# Fitting a minibinder to a bacterial acetyltransferase

A surface that mixes oily and charged groups poses an awkward chemical problem: a binder must cover the hydrophobic side chains without stranding their polar neighbours away from water. This site, on a bacterial GNAT family acetyltransferase, sets isoleucines and tryptophans among acidic loops and a few arginines.

Target sequence: MIGIWNHEEPTYAEMVMNLQKQAYLEEAEWIGRDDLPPLFEKEVDIRKSDLIHLAETEQGELIGMLVFAMDGRTMDIHKLMVHPRYSRNKTASRLLEIAERWWIPLEITVSTAAGNKPALFFYNKHGFRKEREEEVEEGIVLAHFKKHTEREE

Starting binder, 87 residues: DDTPLVIVLDEDDDGLYPPVYLYDPKKGKITFLFSARSFAKSSGKSAEALIEAFSRIMKNAKGLSPSNLRFLTRIFARMLRNLEERR

The predicted pose of the binder on its target:
């Protein structure tokens, strides 16, 4: 079941926090870091967010979430999280497809660590193209991706 | 609390105002609440008037807390404005 998550509700914010910890622990292993800020966010930080939280649930369990903002017709993805027990390609793909269908953006932007190879593969597969890289700390490079969602003839 | 999340599905409706469902993940229950299409058929209504009408209808819906009502109203307003920008 895919829908908009009421992340401002304390019980639902806690579910987001738990998913976020599990998903970012997996990312931390890929990039060789243990200090990713989402690992330390609390339920109150999640409740204060003004971002849209699109969730997938299975049998009452939160298994994936796409967190984004709309700025005009640009969708800016802040987080794409999948529970480690579920295929990232299936859950993440469904969330992205539904987000595109419901908000109908002209373009989608996202940034991810250049060392996060599963994320790089996922975004390339879904029509995102790398526009630039940015070293934000010594040894840490962000890859900035964009997708144009208008259909080509 | 066991407050349902909002599910907005565009698959059954190509209109400017998709239907609104509530989903309770703990109970696995889906409840149809509202189709905004019946509101939008009136030409000349402002986004503010549609948001206010939505808010009144949702206030009368059983099982909604005040915080859920505010959240649903904000989500509806964001989607309504996004759809109007496509015109």
């Amino acid at each position: 079941m895919i829908g908009i998550w009421n992340h401002e509700e304390p019980t639902y914010a806690e579910m987001v926090m738990n998913l976020q910890k599990q998903a970012y622990l997996e990312e931390a292993e890929w990039i060789g870091r243990d200090d990713l800020p989402p690992l330390f966010e609390k339920e109150v930080d999640i409740r204060k967010s003004d971002l849209i939280h699109l969730a997938e649930t299975e049998q009452g369990e939160l298994i994936g979430m796409l967190v984004f903002a709309m700025d005009g017709r640009t969708m800016d993805i802040h987080k794409l999280m999948v529970h480690p027990r579920y295929s990232r390609n299936k859950t993440a793909s469904r969330l992205l497809e539904i987000a595109e269908r419901w908000w109908i953006p002209l373009e989608i932007t996202v940034s991810t660590a250049a060392g996060n190879k599963p994320a790089l593969f996922f975004y390339n597969k879904h029509g995102f193209r790398k526009e630039r890289e940015e070293e934000v700390e010594e040894g840490i490079v962000l890859a900035h991706f964009k997708k144009h969602t208008e259909r080509e003839e | 609390d066991d407050t349902p999340l909002v599910i907005v599905l565009d698959e059954d409706d190509d209109g400017l105002y998709p239907p609104v469902y509530l989903y309770d993940p703990k109970k696995g229950k889906i409840t149809f609440l509202f189709s905004a299409r019946s509101f939008a058929k009136s030409s000349g209504k402002s986004a503010e008037a549609l948001i206010e009408a939505f808010s009144r209808i949702m206030k009368n819906a059983k099982g909604l807390s005040p915080s859920n009502l505010r959240f649903l109203t904000r989500i509806f307003a964001r989607m309504l404005r996004n759809l109007e920008e496509r015109r």

All structures and outcomes here were computed, and none was checked by experiment. Each candidate was built from, and compared with, the best design up to that point, called the baseline. Replacements always refer to the binder.

## R86->L

R86, on the binder's second helix, lay against target I104 and R73, close to the latter's positive charge. Once R86->L was introduced, the design became a weaker binder in the prediction, and the baseline stayed.

No reliable pose emerged. Removing an apparent charge repulsion was evidently not enough, perhaps because arginine also supplied useful packing.

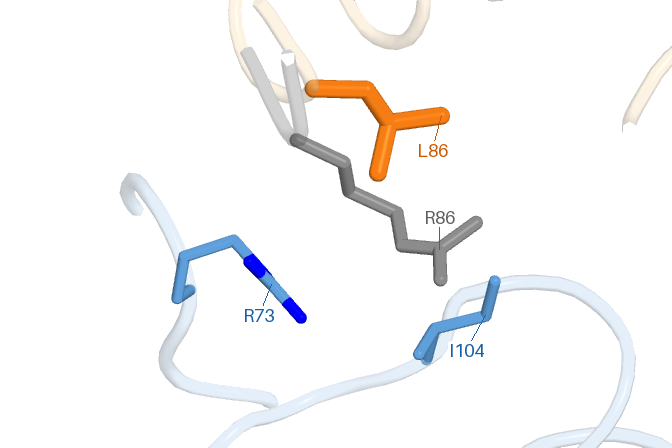
R86->L beside target R73 and I104, with the old side chain gray, the new one orange and target residues blue. The close-ups each come from a single predicted structure, whose polar contacts are dashed; the text counts only contacts that most of the models share.

## L5->Y

L5, in the binder's first strand, only grazed target I4, W5, N6 and Y12. The candidate carrying L5->Y was predicted to underperform the baseline and was dropped.

Its placement was uncertain. The larger ring may have fitted poorly against the target or within the binder itself.

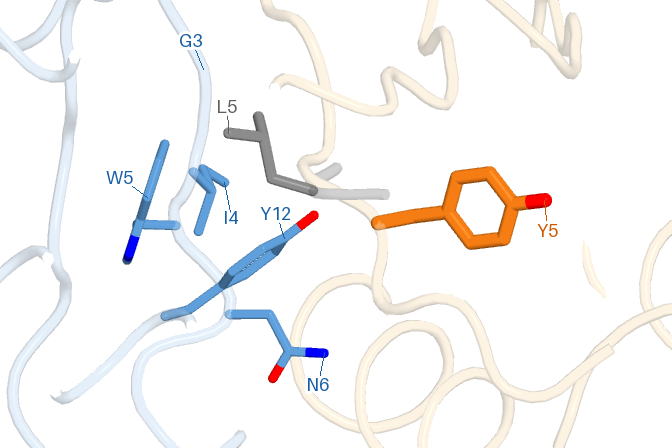
L5->Y with target I4, W5, N6 and Y12.

## L9->M, R74->K and N82->M

Binder L9 rested on target W102, R74 formed a salt bridge with target E8, and N82 lay against target W103 and hydrogen-bonded to its backbone. With the three replacements, predicted binding went down, leaving the baseline unchanged.

The complex could not be modelled confidently. Methionine lacks asparagine's hydrogen-bonding amide, a possible cost that this combination did not isolate.

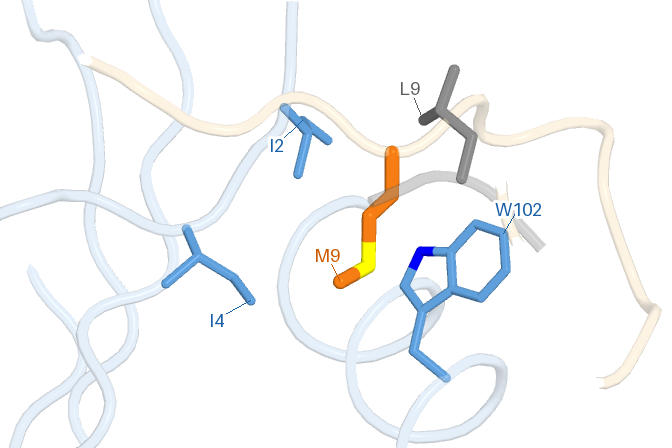
L9->M with target I2, I4 and W102.

## L5->I, E11->V and F71->L

Binder F71 covered target I4, W5, N6 and E8. L5 brushed the target around W5, and E11 brushed target I98 and R101. With these replacements introduced, computed affinity fell, and the candidate was discarded.

No dependable pose remained. Leucine may have covered less surface than the aromatic ring, though the other changes could also have mattered.

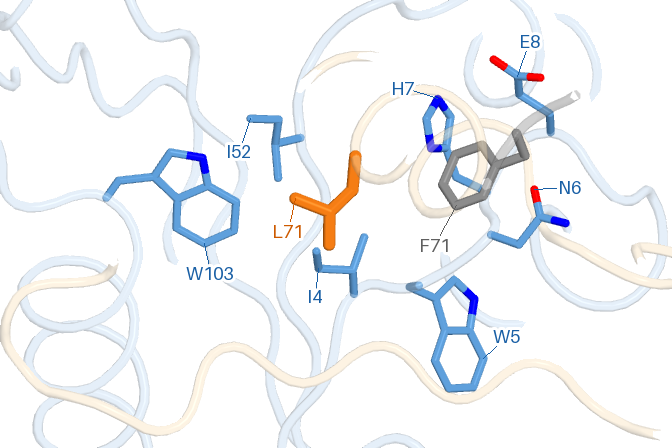
F71->L overlaid on the earlier pose, with target I4, W5, N6 and E8.

## Y23->F, F71->D and R86->Q

Binder Y23 touched target M1, F71 covered the patch around target I4, and R86 met target R73 and I104. The predicted effect of replacing all three was unfavorable, so none was kept.

The binding geometry was unresolved. Aspartate would plausibly suffer between hydrophobic groups and the target's acidic E8.

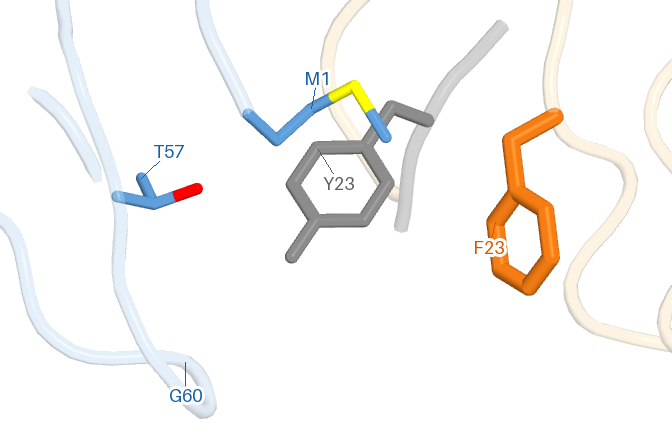
Y23->F overlaid on the earlier pose, with target M1, T57 and G60.

## R86->Q

This candidate changed only the arginine lying against target R73 and I104. Once R86->Q was introduced, the modelled interaction weakened, and arginine stayed.

There was no trustworthy pose. Since both leucine and glutamine fared worse, arginine's reach or charge probably mattered.

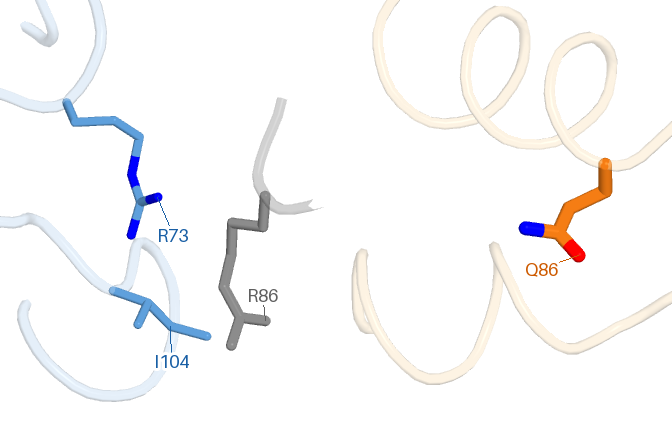
R86->Q overlaid on the earlier pose, with target R73 and I104.

## T3->R

T3, in a loop at the binder's start, made no lasting contact with the target. With T3->R, the design was predicted to bind neither more tightly nor more weakly, and the baseline was retained.

Arginine found no steady partner either, which probably explains the indifference.

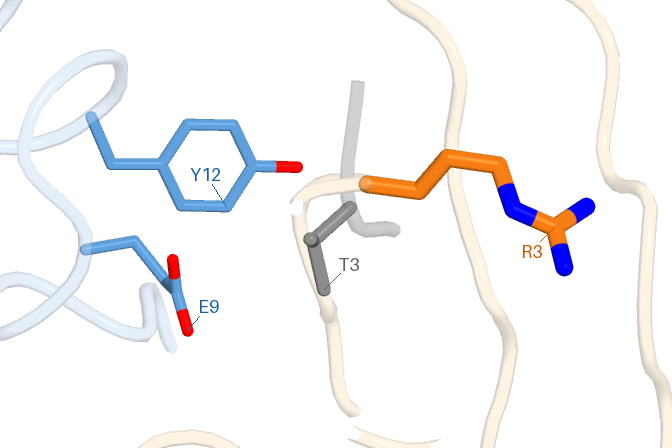
T3->R with target E9 and Y12.

## E11->R, M79->H and R86->E

Binder E11 skimmed target I98 and R101, M79 leaned on target W103, and R86 met target R73 and I104. This candidate underperformed the baseline in predicted binding and was set aside.

It had no convincing placement. Any attraction between glutamate and target R73 may have been outweighed by a positive charge near target R101 or a more polar neighbour for the tryptophan.

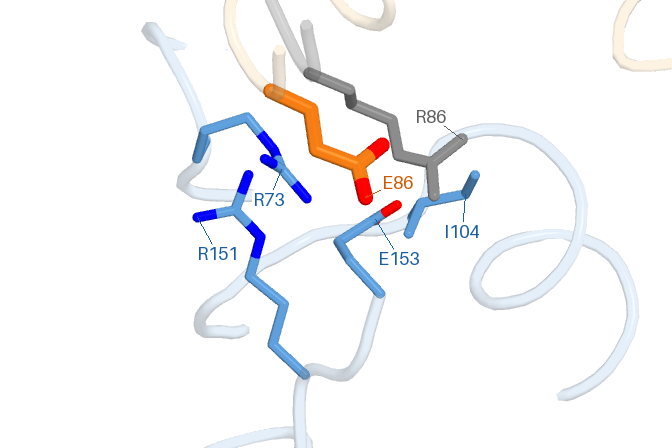
R86->E with target R73, I104, R151 and E153.

## I7->F, N82->L and E85->K

Binder I7 lightly touched target I2 and G3, N82 bonded to the backbone of target W103, and E85 grazed target G72 and R73. Expected binding went down with these replacements, and the baseline stood.

Without a reliable pose, the suspects included crowding by phenylalanine, the missing amide, and lysine's charge near target R73.

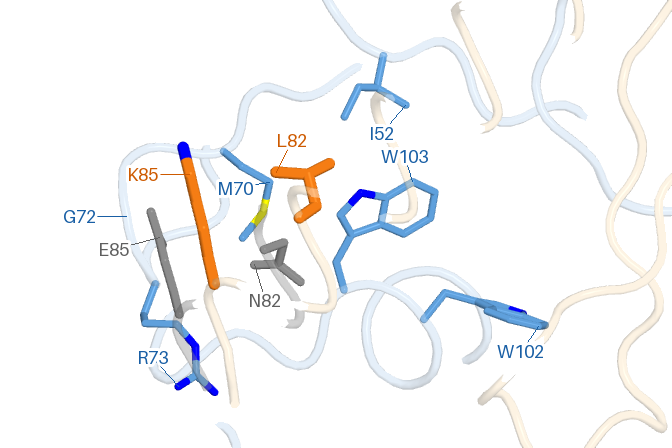
N82->L and E85->K with target G72, R73, W102 and W103.

## I75->V, R78->Q and N82->E

Along the second helix, binder I75 contacted target I4, while R78 and N82 hydrogen-bonded to the backbones of target D50 and W103, respectively. With all three replaced, predicted affinity fell, and none was carried forward.

The pose was uncertain. Glutamate cannot normally donate a hydrogen bond as asparagine can, and valine has less reach than isoleucine, so several losses were possible.

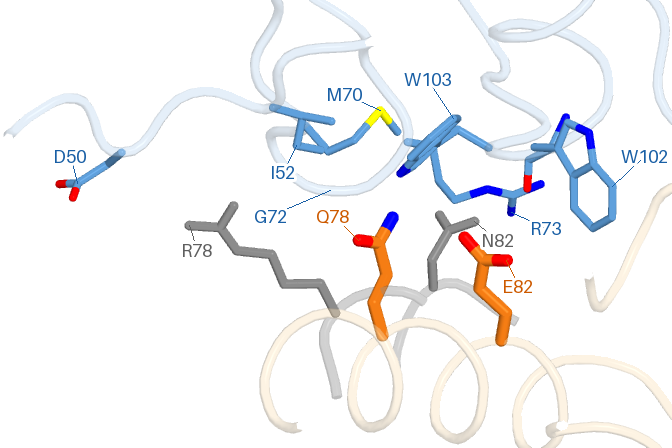
N82->E and R78->Q with target D50, I52, M70 and W103.

## S67->A

S67, on the same helix, made only glancing contact with target E9. The computed effect of S67->A was unfavorable, so serine remained.

No firm pose resulted, and so faint a contact did not explain the loss. The hydroxyl may have supported polar interactions or the local helix structure.

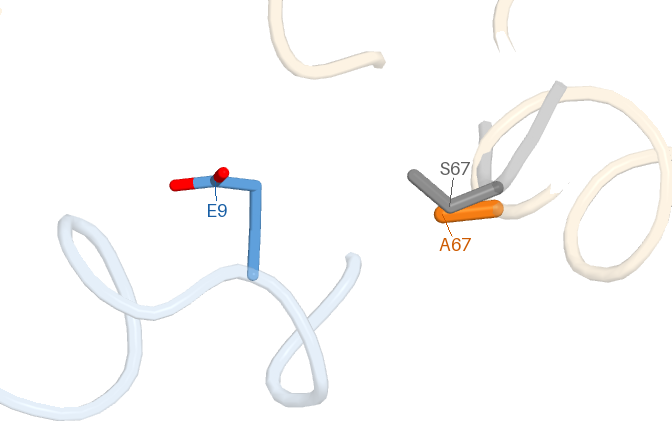
S67->A with target E9.

## D2->R, V8->F and F71->Y

Binder D2 and V8 had no persistent target partners, whereas F71 lay across target I4, W5, N6 and E8. Once these replacements were introduced, the predicted interaction weakened, and the starting design remained the baseline.

The candidate could not be placed reliably. Every replacement of F71 accompanied a loss, suggesting a close fit, but none was tested alone.

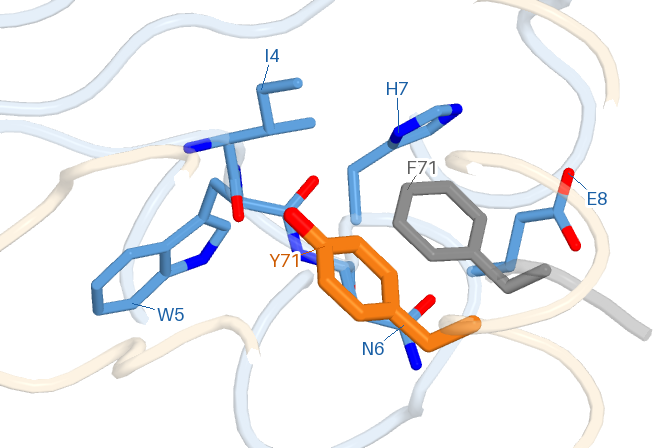
F71->Y overlaid on the earlier pose, with target I4, W5, N6 and E8.

## P4->V, E11->A and M79->F

Binder P4 just reached target Y12, E11 skimmed target I98 and R101, and M79 rested on target W103. With all three replaced, the design became a tighter predicted binder and was adopted as the baseline.

V4 now packed against target Y12, A11 made a backbone hydrogen bond to target R101, and F79 contacted both target W102 and W103. Valine generally suits a strand better than proline, and phenylalanine offers tryptophans a broad hydrophobic face. Either could have helped, as could the new bond, so the credit belonged to the set.

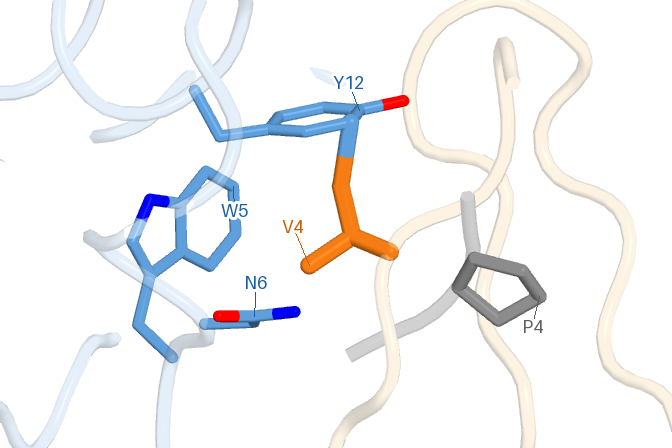
P4->V with target W5, N6 and Y12.

## L9->M

In the new baseline, binder L9 nestled against target I98, W102 and W103, with a main-chain hydrogen bond to target I2. The candidate carrying L9->M roughly matched the baseline in predicted binding, and leucine was retained.

Methionine contacted target I4 and W102 without that bond, and binder P25 lost contact with target W5. A flexible hydrophobic side chain apparently served about as well in this background.

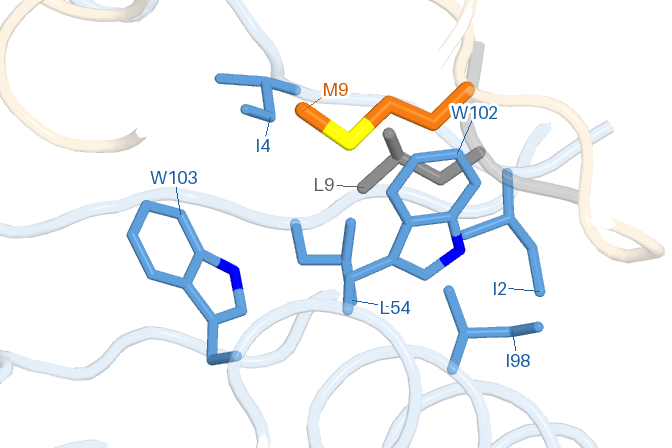
L9->M with target I2, I4, I98, W102 and W103.

## I7->L, P25->M and R86->F

Binder I7 paired backbones with target I4, loop residue P25 touched target W5, Y12 and G60, and R86 lay on target R73 and I104. Modelled binding went down with these replacements, which were discarded.

No clear pose emerged. The loss agreed with earlier changes to R86, although leucine's lower strand preference might also have contributed.

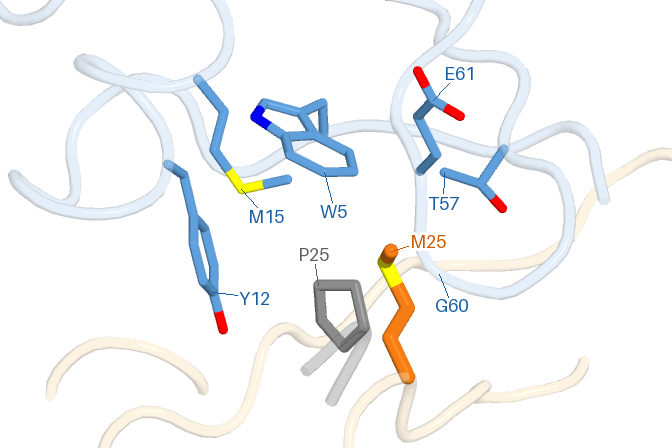
P25->M with target W5, Y12 and G60.

## V8->S, L9->Q and E85->G

Binder V8 contacted target M1, L9 sat against target I98, W102 and W103, and E85 touched target G72. With these replacements introduced, expected affinity fell, and the baseline held.

The arrangement was unresolved. Polar side chains probably suited the hydrophobic surfaces poorly, and glycine may have loosened the helix end.

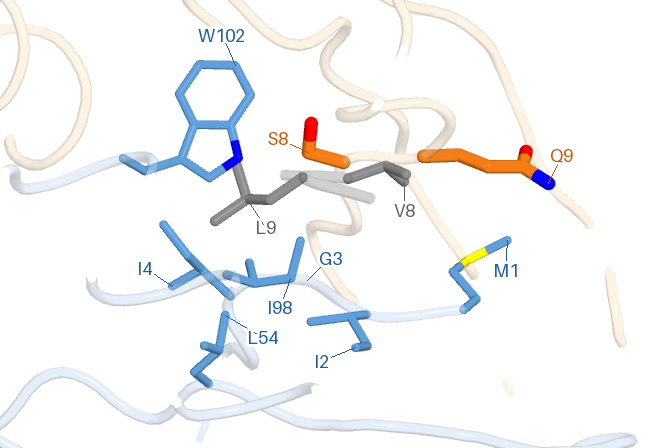
L9->Q and V8->S overlaid on the earlier pose, with target M1, I2, I98 and W102.

## P18->F

P18, in the binder's second strand, rested against target W102. The predicted effect of P18->F was strongly favorable, and it joined the baseline.

F18 contacted the same tryptophan, but its surroundings shifted. Binder L16 also reached target W102, V4 gained target E9, and Y23 moved from target M1 to W5, while P25 left target W5 and G60. The large gain probably reflected fuller coverage of the tryptophan, a more regular strand without proline, or both.

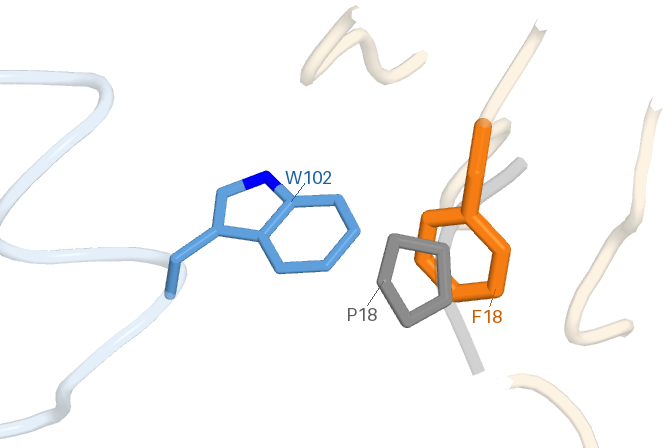
P18->F with target W102.

## R78->E

Binder R78 lay against target D50 and hydrogen-bonded to its backbone. Once R78->E was introduced, the modelled interaction strengthened, and the replacement was carried forward.

E78 packed against target I52 and hydrogen-bonded to target W103, while binder S67 gained a hydrogen bond to target E8. Charge alone would have argued for arginine near an aspartate. Glutamate, however, can accept a bond from tryptophan's ring NH, which likely made a better pairing.

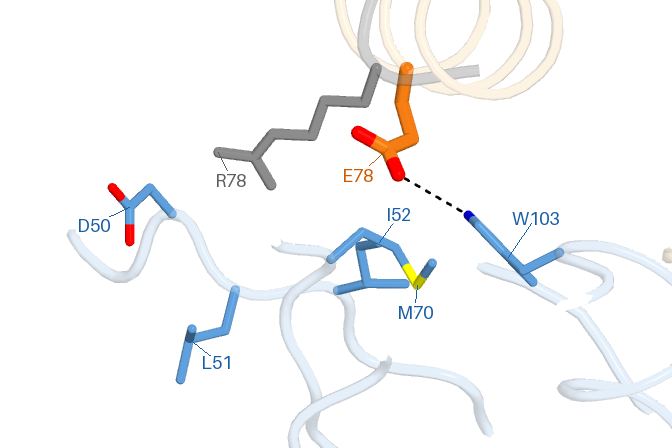
R78->E with target D50, I52 and W103.

## D12->E, A61->V and N82->V

Binder D12, in a loop, and A61, in the first helix, lacked steady target contacts. N82 still touched target W103 and bonded to its backbone. With these replacements, the design became a far weaker predicted binder and was dropped.

V82 kept the packing but lost the bond, and E12 only brushed target R101. Binder E78 and F79 gained packing with target W103 and I4, respectively, but S67 lost its bond to target E8 and R86 lost target R73. The missing amide was a plausible cause, though N82 was never replaced alone.

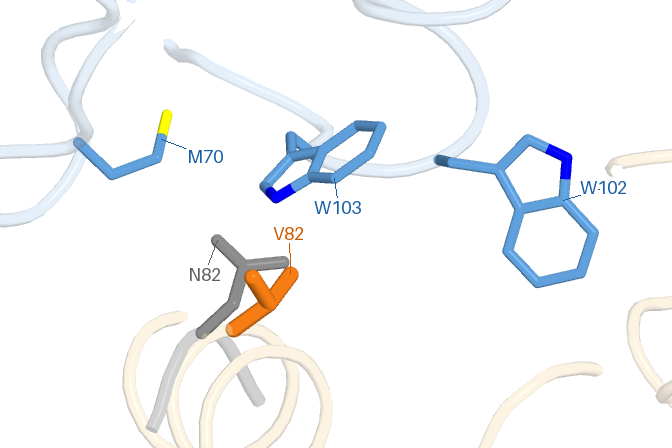
N82->V with target M70, W102 and W103.

## The resulting design

The best design combined P4->V, E11->A, P18->F, R78->E and M79->F. It was predicted to bind far better than the start, with a confidently modelled interface.

Final sequence: DDTVLVIVLDADDDGLYFPVYLYDPKKGKITFLFSARSFAKSSGKSAEALIEAFSRIMKNAKGLSPSNLRFLTRIFAEFLRNLEERR

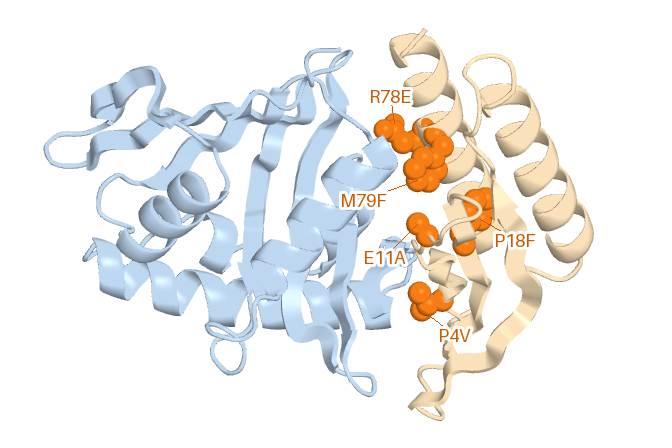
The final complex, with the target pale blue, the binder pale orange and side chains that differ from the start as orange spheres.

## What this target wants from a binder

The predictions favored hydrophobic coverage of target W102 and W103 by binder L9, L16, F18 and F79. Phenylalanine at position 18 had the clearest individual support, while position 9 tolerated methionine. Polar partners completed the patch: E78 bonded to target W103, and N82 to its backbone.

They also favored a first strand that paired with the target, joining the backbones of binder L5, I7 and L9 to target N6, I4 and I2. Hydrophobic side chains at binder positions 4, 6, 8, 71 and 75 packed around this pairing. At its polar border, binder S67 and N68 supplied hydrogen bonds, and R70 formed a salt bridge with target E8.

Single replacements argued against tyrosine at binder position 5, removing the S67 hydroxyl, and exchanging R86 for leucine or glutamine despite its like-charged neighbour. Combined replacements gave weaker evidence, but there the predictions favored keeping F71 and N82 and avoiding polar side chains at positions 8 and 9.